User: The target is bacterial large ribosomal subunit protein bL25.

Target sequence: MSNFSLPAETRAKTGKGASRALRREGRVPVVVYGGNAEPVAAHVEEKELVRLLNTGNFFDGEVEIVVDGAAVKTVAKDVAVHPVTDRPEHVDFLRV

Starting minibinder: DYARLFAEFMEELEKVEDKEEAREMLTEVEEIIEEIEEDEGNNDEEYILFEILRDKIERWLAEN

Predicted structure:
Amino acid sequence: MSNFSLPAETRAKTGKGASRALRREGRVPVVVYGGNAEPVAAHVEEKELVRLLNTGNFFDGEVEIVVDGAAVKTVAKDVAVHPVTDRPEHVDFLRV
Amino acid sequence: DYARLFAEFMEELEKVEDKEEAREMLTEVEEIIEEIEEDEGNNDEEYILFEILRDKIERWLAEN
């Protein structure tokens, strides 16, 4: 079974350089898009994301993104990793 | 409307086959990022969207 649940939060009060600031705080920026709805920018805890990535099944099933407490069914479409550190830099989730 | 632009770029990137077209997309996205950076309003969400998009286009160009 490849169904995962991943808590996410919107809103980052960092302005310019928000993605870098989030990653310094252990959060990874993500986008939830598609499904005839407006894209949502959010961020997730790196430790939780890495735990799911290490299962080897992250891309094989549905991921339930819980954005500020509201669940959205998605599939992970892509993960970008830093070429040197292999830490995740961002993830795209497509609504299903 | 940044949300609509983001969705359009994501759709185009999934279809792109021509590196010159992808380079034009990157230029447009970089200009949009500059607009977001100059906006004094609360635009963290738009900034994150377009940073992700920029990185995706750059990766596409490196792979093709």
């Amino acid at each position: 079974m490849s169904n995962f649940s991943l808590p996410a939060e919107t809103r980052a009060k960092t302005g310019k350089g928000a993605s870098r600031a989030l990653r310094r705080e252990g959060r990874v920026p993500v986008v939830v898009y598609g499904g005839n709805a407006e894209p949502v920018a959010a961020h997730v805890e790196e430790k939780e994301l890495v735990r799911l990535l290490n299962t080897g099944n992250f891309f094989d099933g549905e991921v339930e993104i819980v954005v500020d407490g509201a669940a959205v069914k998605t599939v992970a479409k892509d993960v970008a990793v830093h070429p040197v550190t292999d830490r995740p830099e961002h993830v795209d989730f497509l609504r299903v | 409307d940044y949300a609509r632009l983001f969705a359009e770029f994501m759709e185009e990137l999934e279809k792109v086959e021509d590196k010159e077209e992808a380079r034009e997309m990157l230029t447009e996205v970089e200009e949009i990022i500059e607009e977001i950076e100059e906006d004094e309003g609360n635009n963290d969400e738009e900034y994150i969207l377009f940073e992700i998009l920029r990185d995706k286009i750059e990766r596409w160009l490196a792979e093709n």

Model: All structures and binding effects here are computed predictions, untested by experiment.

User: Tell me what the binder mutations A3Y and E51R do to affinity.

Model: They lower predicted affinity sharply. Originally, A3 rests against the target's E38 and P39, and E51 hydrogen-bonds to its S19. The variant cannot be placed reliably, so contacts cannot show which mutation is responsible. The starting design remains the current lead.

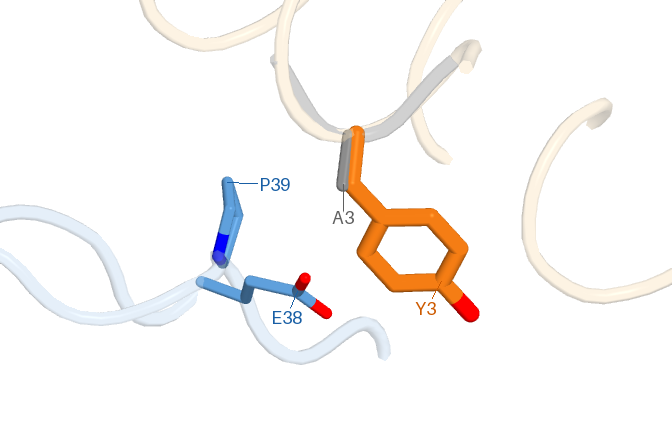
A3Y near target E38 and P39, with the old side chain gray, the new one orange and target residues blue. Here and below, any dashes link polar atoms that lie close in one sampled model; only those that persist from model to model count as bonds in the text.

User: Does the design with E51A and K56V bind more or less avidly than the current lead?

Model: Far less avidly, by prediction. Alanine cannot keep E51's side-chain hydrogen bond to target S19, and valine cannot form K56's salt bridges to target D78 and D92. Either loss could matter, though the variant's binding arrangement is uncertain.

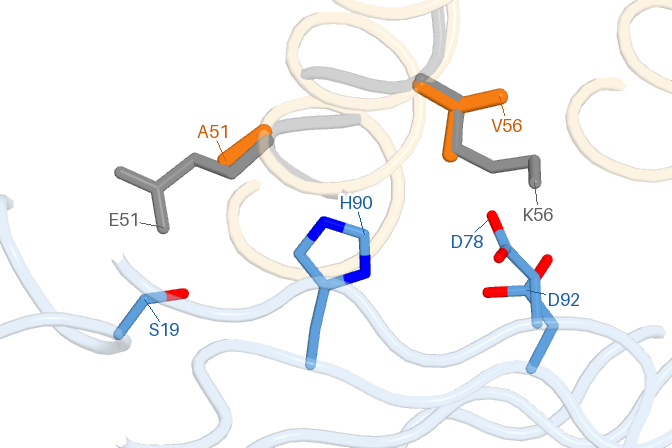
K56V and E51A laid onto the earlier pose, with target S19, D78, H90 and D92.

User: Would the binder bind better or worse after A7L and E45Q?

Model: Better, in the model. In the first helix, A7 has no steady partner, whereas L7 reaches target Y33 and P39. In the third, Q45 keeps the contact with target A41 and adds a hydrogen bond to its backbone. Both mutations may help, and both carry forward into the current lead.

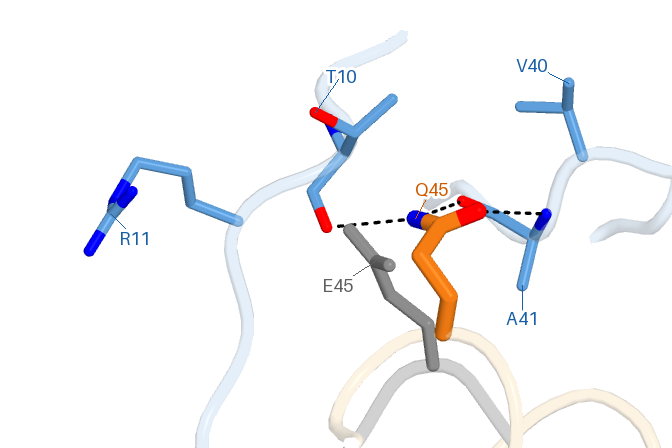
E45Q with target T10, R11, V40 and A41.

User: What does F6I do to affinity?

Model: It greatly lowers the expected affinity. F6 lies against target V31 and P39, but isoleucine touches only P39. The binder's L7 also loses target Y33, and its I52 loses target V31, suggesting that the ring supports a whole hydrophobic cluster.

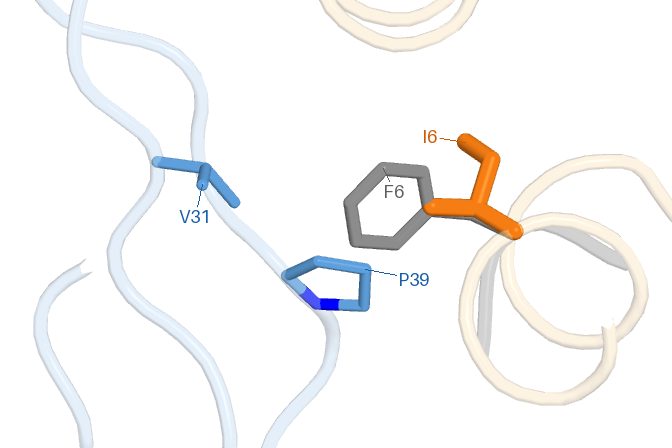
F6I with target V31 and P39.

User: Is binding more or less avid with Y47W and E51N?

Model: Less avid, as modeled. W47 touches target T14, A18, S19 and L22 but gives up tyrosine's hydrogen bonds to the target backbone at G15 and K16. The shorter N51 only grazes target S19, where glutamate makes hydrogen bonds. The new packing may not repay those losses.

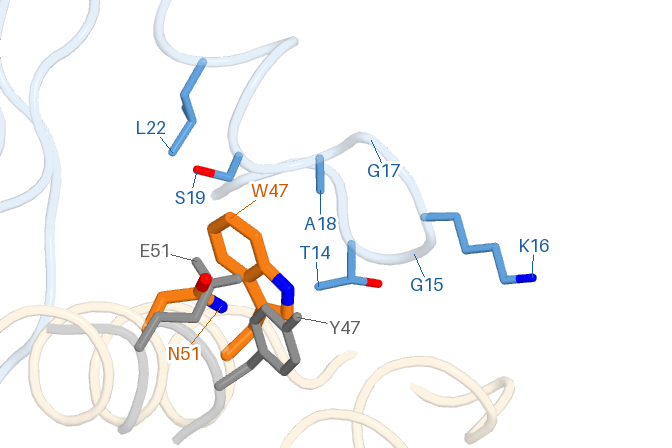
Y47W and E51N with target T14 through S19 and L22.

User: Would it bind better or worse after N42D?

Model: Neither; predicted binding is similar. Neither side chain at this loop position holds a steady contact with the target, which may explain the tolerance. The current lead keeps N42.

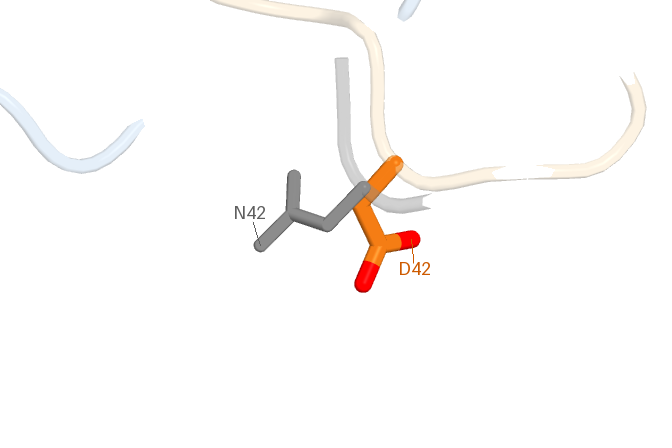
N42D, with no target residue close enough to draw.

User: Tell me how E37M and R59Q affect affinity.

Model: They lower it in the prediction. M37, in the second helix, settles against target K16. R59, in the third, touches target A80, hydrogen-bonds to the V81 backbone and forms a salt bridge with E89, while Q59 merely brushes target A80 and H90. Losing arginine is a plausible cause, though this pair does not isolate it.

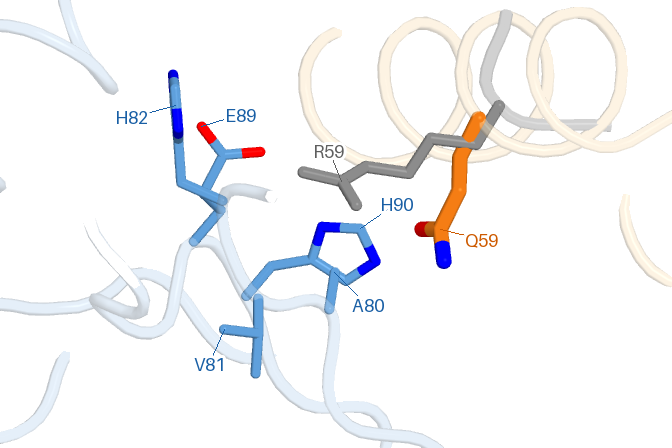
R59Q with target A80, V81, H82, E89 and H90.

User: Does R59S alone bind more or less avidly than the current lead?

Model: Less avidly, the model says. Serine keeps none of arginine's contacts, and the binder's D55 also loses its hydrogen bond to target H90. Arginine's reach and positive charge appear to secure this end of the helix.

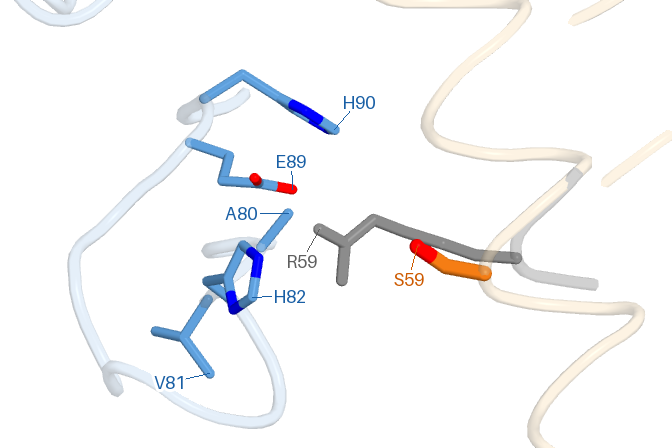
R59S with target A80, V81, H82, E89 and H90.

User: Is binding better or worse after L49Q and R59E?

Model: Worse, by prediction. L49 sits against target V31, P39 and A41; the polar Q49 retains only P39, adding a hydrogen bond to its backbone. E59 hydrogen-bonds to target H90, but loses the salt bridge and brings negative charge near target D78. Reduced packing and repulsion could both contribute.

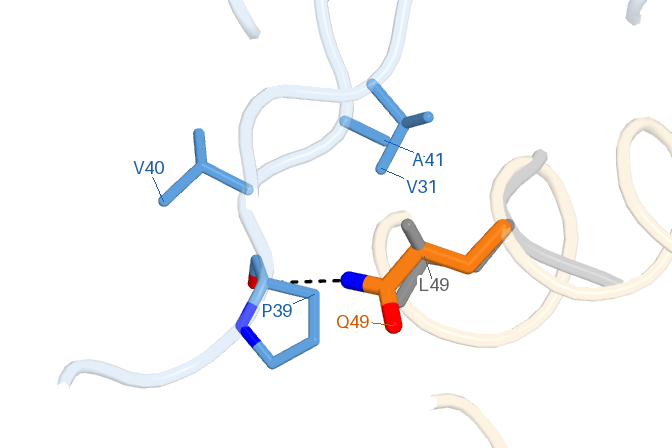
L49Q with target V31, P39, V40 and A41.

User: What happens to affinity with Y47L?

Model: Predicted affinity rises, and L47 joins the current lead. Leucine keeps the contact with target A18 while dropping tyrosine's hydrogen bonds to the G15 and K16 backbone, so those bonds seem dispensable. The binder's E51 now also nestles against target S19. Perhaps the smaller side chain lets the helix seat better.

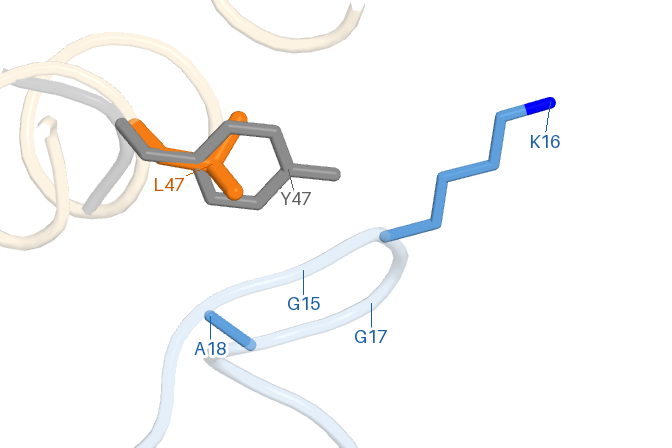
Y47L with target G15, K16, G17 and A18.

User: Does the N43L design bind more or less avidly?

Model: About equally avidly, as computed. Neither asparagine nor leucine steadily engages the target from this loop position, so the added hydrophobic surface apparently finds no partner. N43 stays.

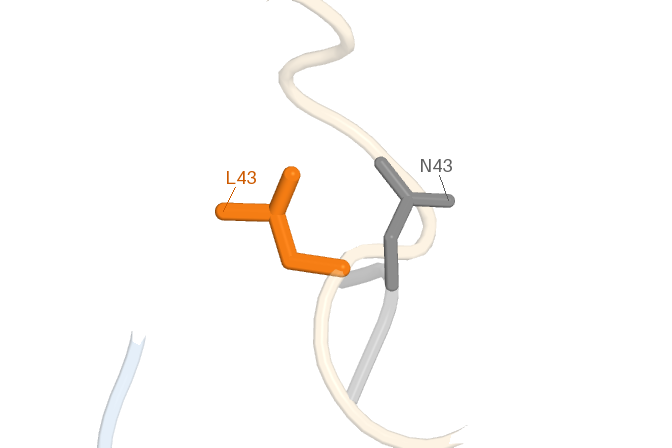
N43L, with no target residue near enough to show.

User: Would F6Y with D55F bind better or worse?

Model: Much worse, in the model. Y6 keeps target P39 but loses V31, possibly because its hydroxyl suits that nonpolar patch poorly. F55 lies against target A80, E89 and H90, without aspartate's hydrogen bond to H90. The binder's L7 and M10 also lose target Y33. The two mutations' effects cannot be separated.

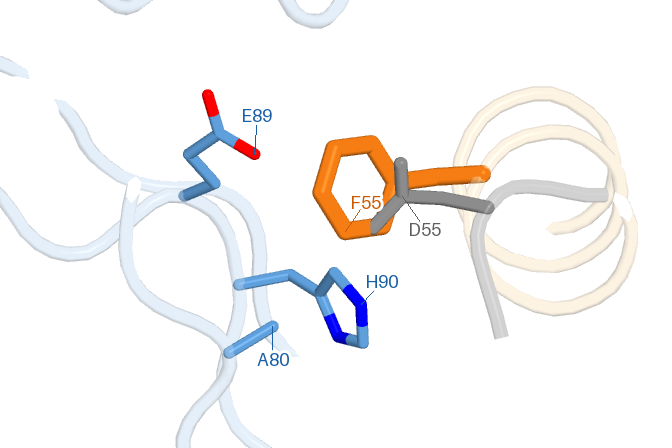
D55F with target A80, E89 and H90.

User: Tell me what I48V and R59F do to affinity.

Model: They cause a large predicted drop. V48 still touches target A41, with less bulk than isoleucine. F59 retains target A80 but cannot make arginine's bonds to V81 and E89. That fits the earlier results at binder position 59, although valine may contribute too.

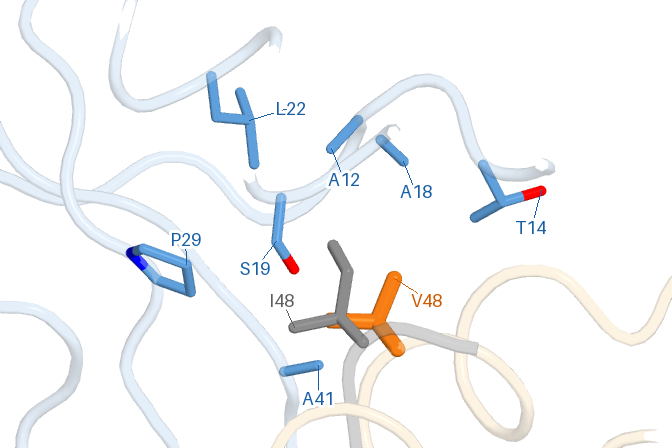
I48V with target residues including A18, L22, P29 and A41.

User: With Q45I and R59W, is binding more or less avid?

Model: Far less avid, as predicted, and the binder shifts position. I45 exchanges the hydrogen bond to target A41 for broader packing, including target T10, P29 and H43. W59 leaves arginine's partners for target P83 and V84. These new contacts apparently cannot replace the polar ones.

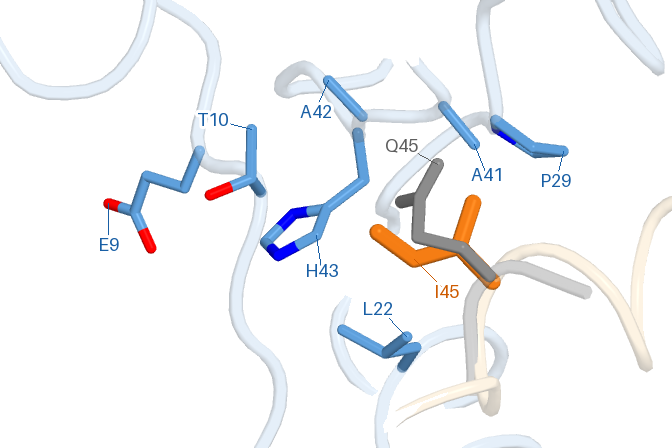
Q45I, with the old binder laid onto the new pose, near target T10, P29, A41, A42 and H43.

User: Would the binder do better or worse with N42D and D44A?

Model: Better, by prediction, and both enter the current lead. D42 rests on target T14, which N42 only skims. At the start of the third helix, A44 loses aspartate's hydrogen bond to the target's T14 backbone but touches both A12 and T14. A small, helix-favoring residue may fit better here. N42D alone changes little, which points toward D44A, but that comparison involves an earlier lead.

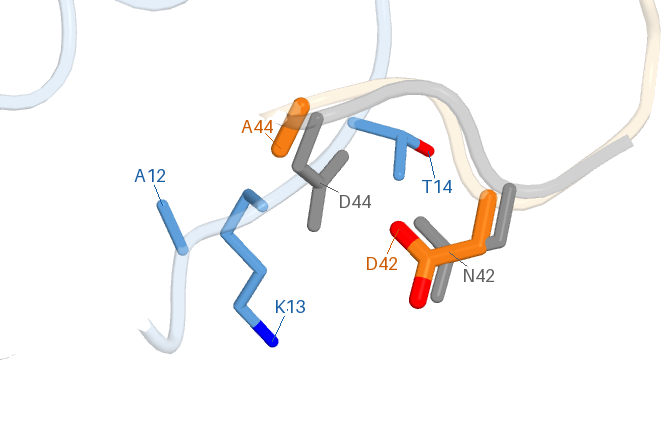
D44A and N42D with target A12, K13 and T14.

User: What do D1S and F6W do to affinity?

Model: They leave predicted affinity about unchanged, and neither is kept. S1 removes a negative charge near target E38. W6 holds target V31 and P39 and adds Y33, but the binder's L7 and M10 lose that tyrosine, and its I52 loses target V31. Gains and losses may cancel.

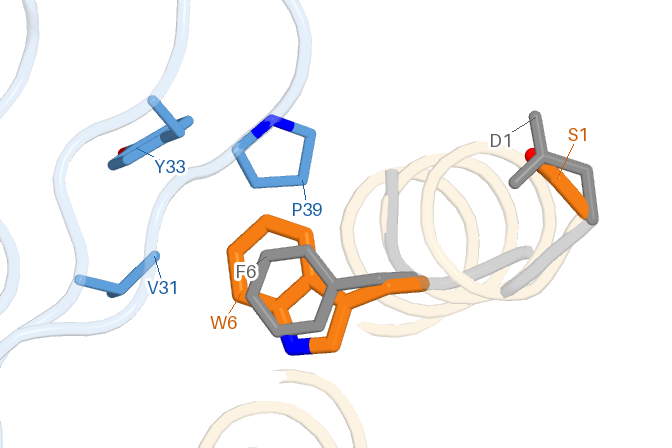
F6W and D1S with target V31, Y33 and P39.

User: Does the R59Y design bind more or less avidly than the current lead?

Model: Much less avidly, in the model. Tyrosine contacts target A80 and H90 but lacks arginine's bonds to V81 and E89. The binder's D55 also leaves target H90 for a salt bridge with target R23. Aromatic packing seems a poor substitute for the original polar network.

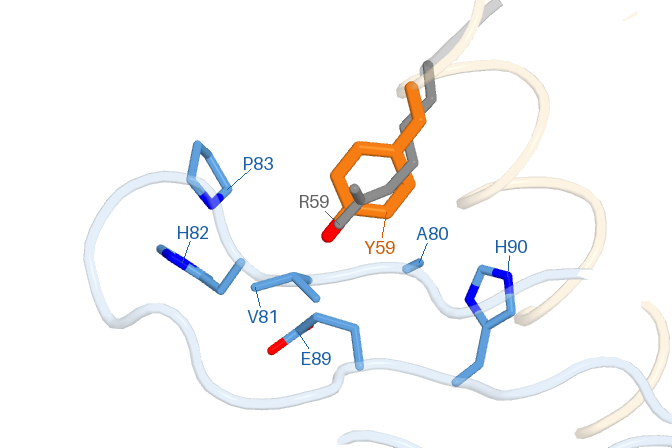
R59Y with target A80 through P83, E89 and H90.

User: Would binding be better or worse after E14D?

Model: Neither; it is expected to be similar. E14, in the first helix, hardly reaches target Y33, and the shorter aspartate has no steady contact. The binder's L47 loses target A18 with little apparent cost. The current lead stands.

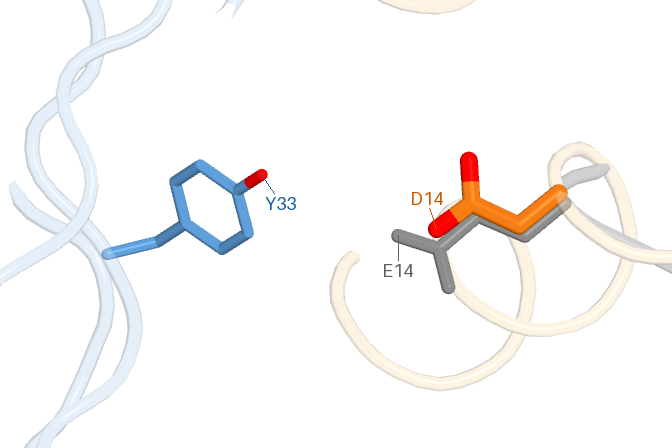
E14D with target Y33.

User: Which design is best overall?

Model: The one carrying A7L, N42D, D44A, E45Q and Y47L, which is predicted to bind far better than the start, with a confidently modeled interface.

Its sequence: DYARLFLEFMEELEKVEDKEEAREMLTEVEEIIEEIEEDEGDNAQELILFEILRDKIERWLAEN

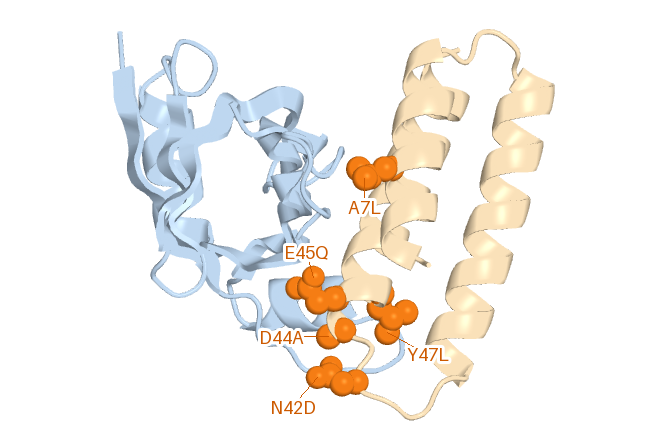
The final complex, with the target pale blue, the binder pale orange and side chains that differ from the start as orange spheres.

User: What does this target want from a binder?

Model: The predictions favor hydrophobic side chains over the target's P29, V31, Y33, P39 and A41, supplied by the binder's F6, L7, M10, I48, L49 and I52. Near the target's A12 to A18 stretch, they favor compact nonpolar residues, alanine at binder position 44 and leucine at 47.

Around that core, the favored design makes polar contacts: Q45 to the target's A41 backbone, E51 to its S19, D55 to its H90, K56 to its D78 and D92, and R59 to its V81 and E89. Single mutations support F6, L47 and R59 most directly; the rest depend on paired mutations or contacts alone.

The predictions argue against replacing R59, especially with an aromatic residue, and against isoleucine at binder position 6, where tryptophan appears tolerable. More tentatively, they discourage making L49 polar or giving up the polar contacts of the binder's E51, D55 and K56.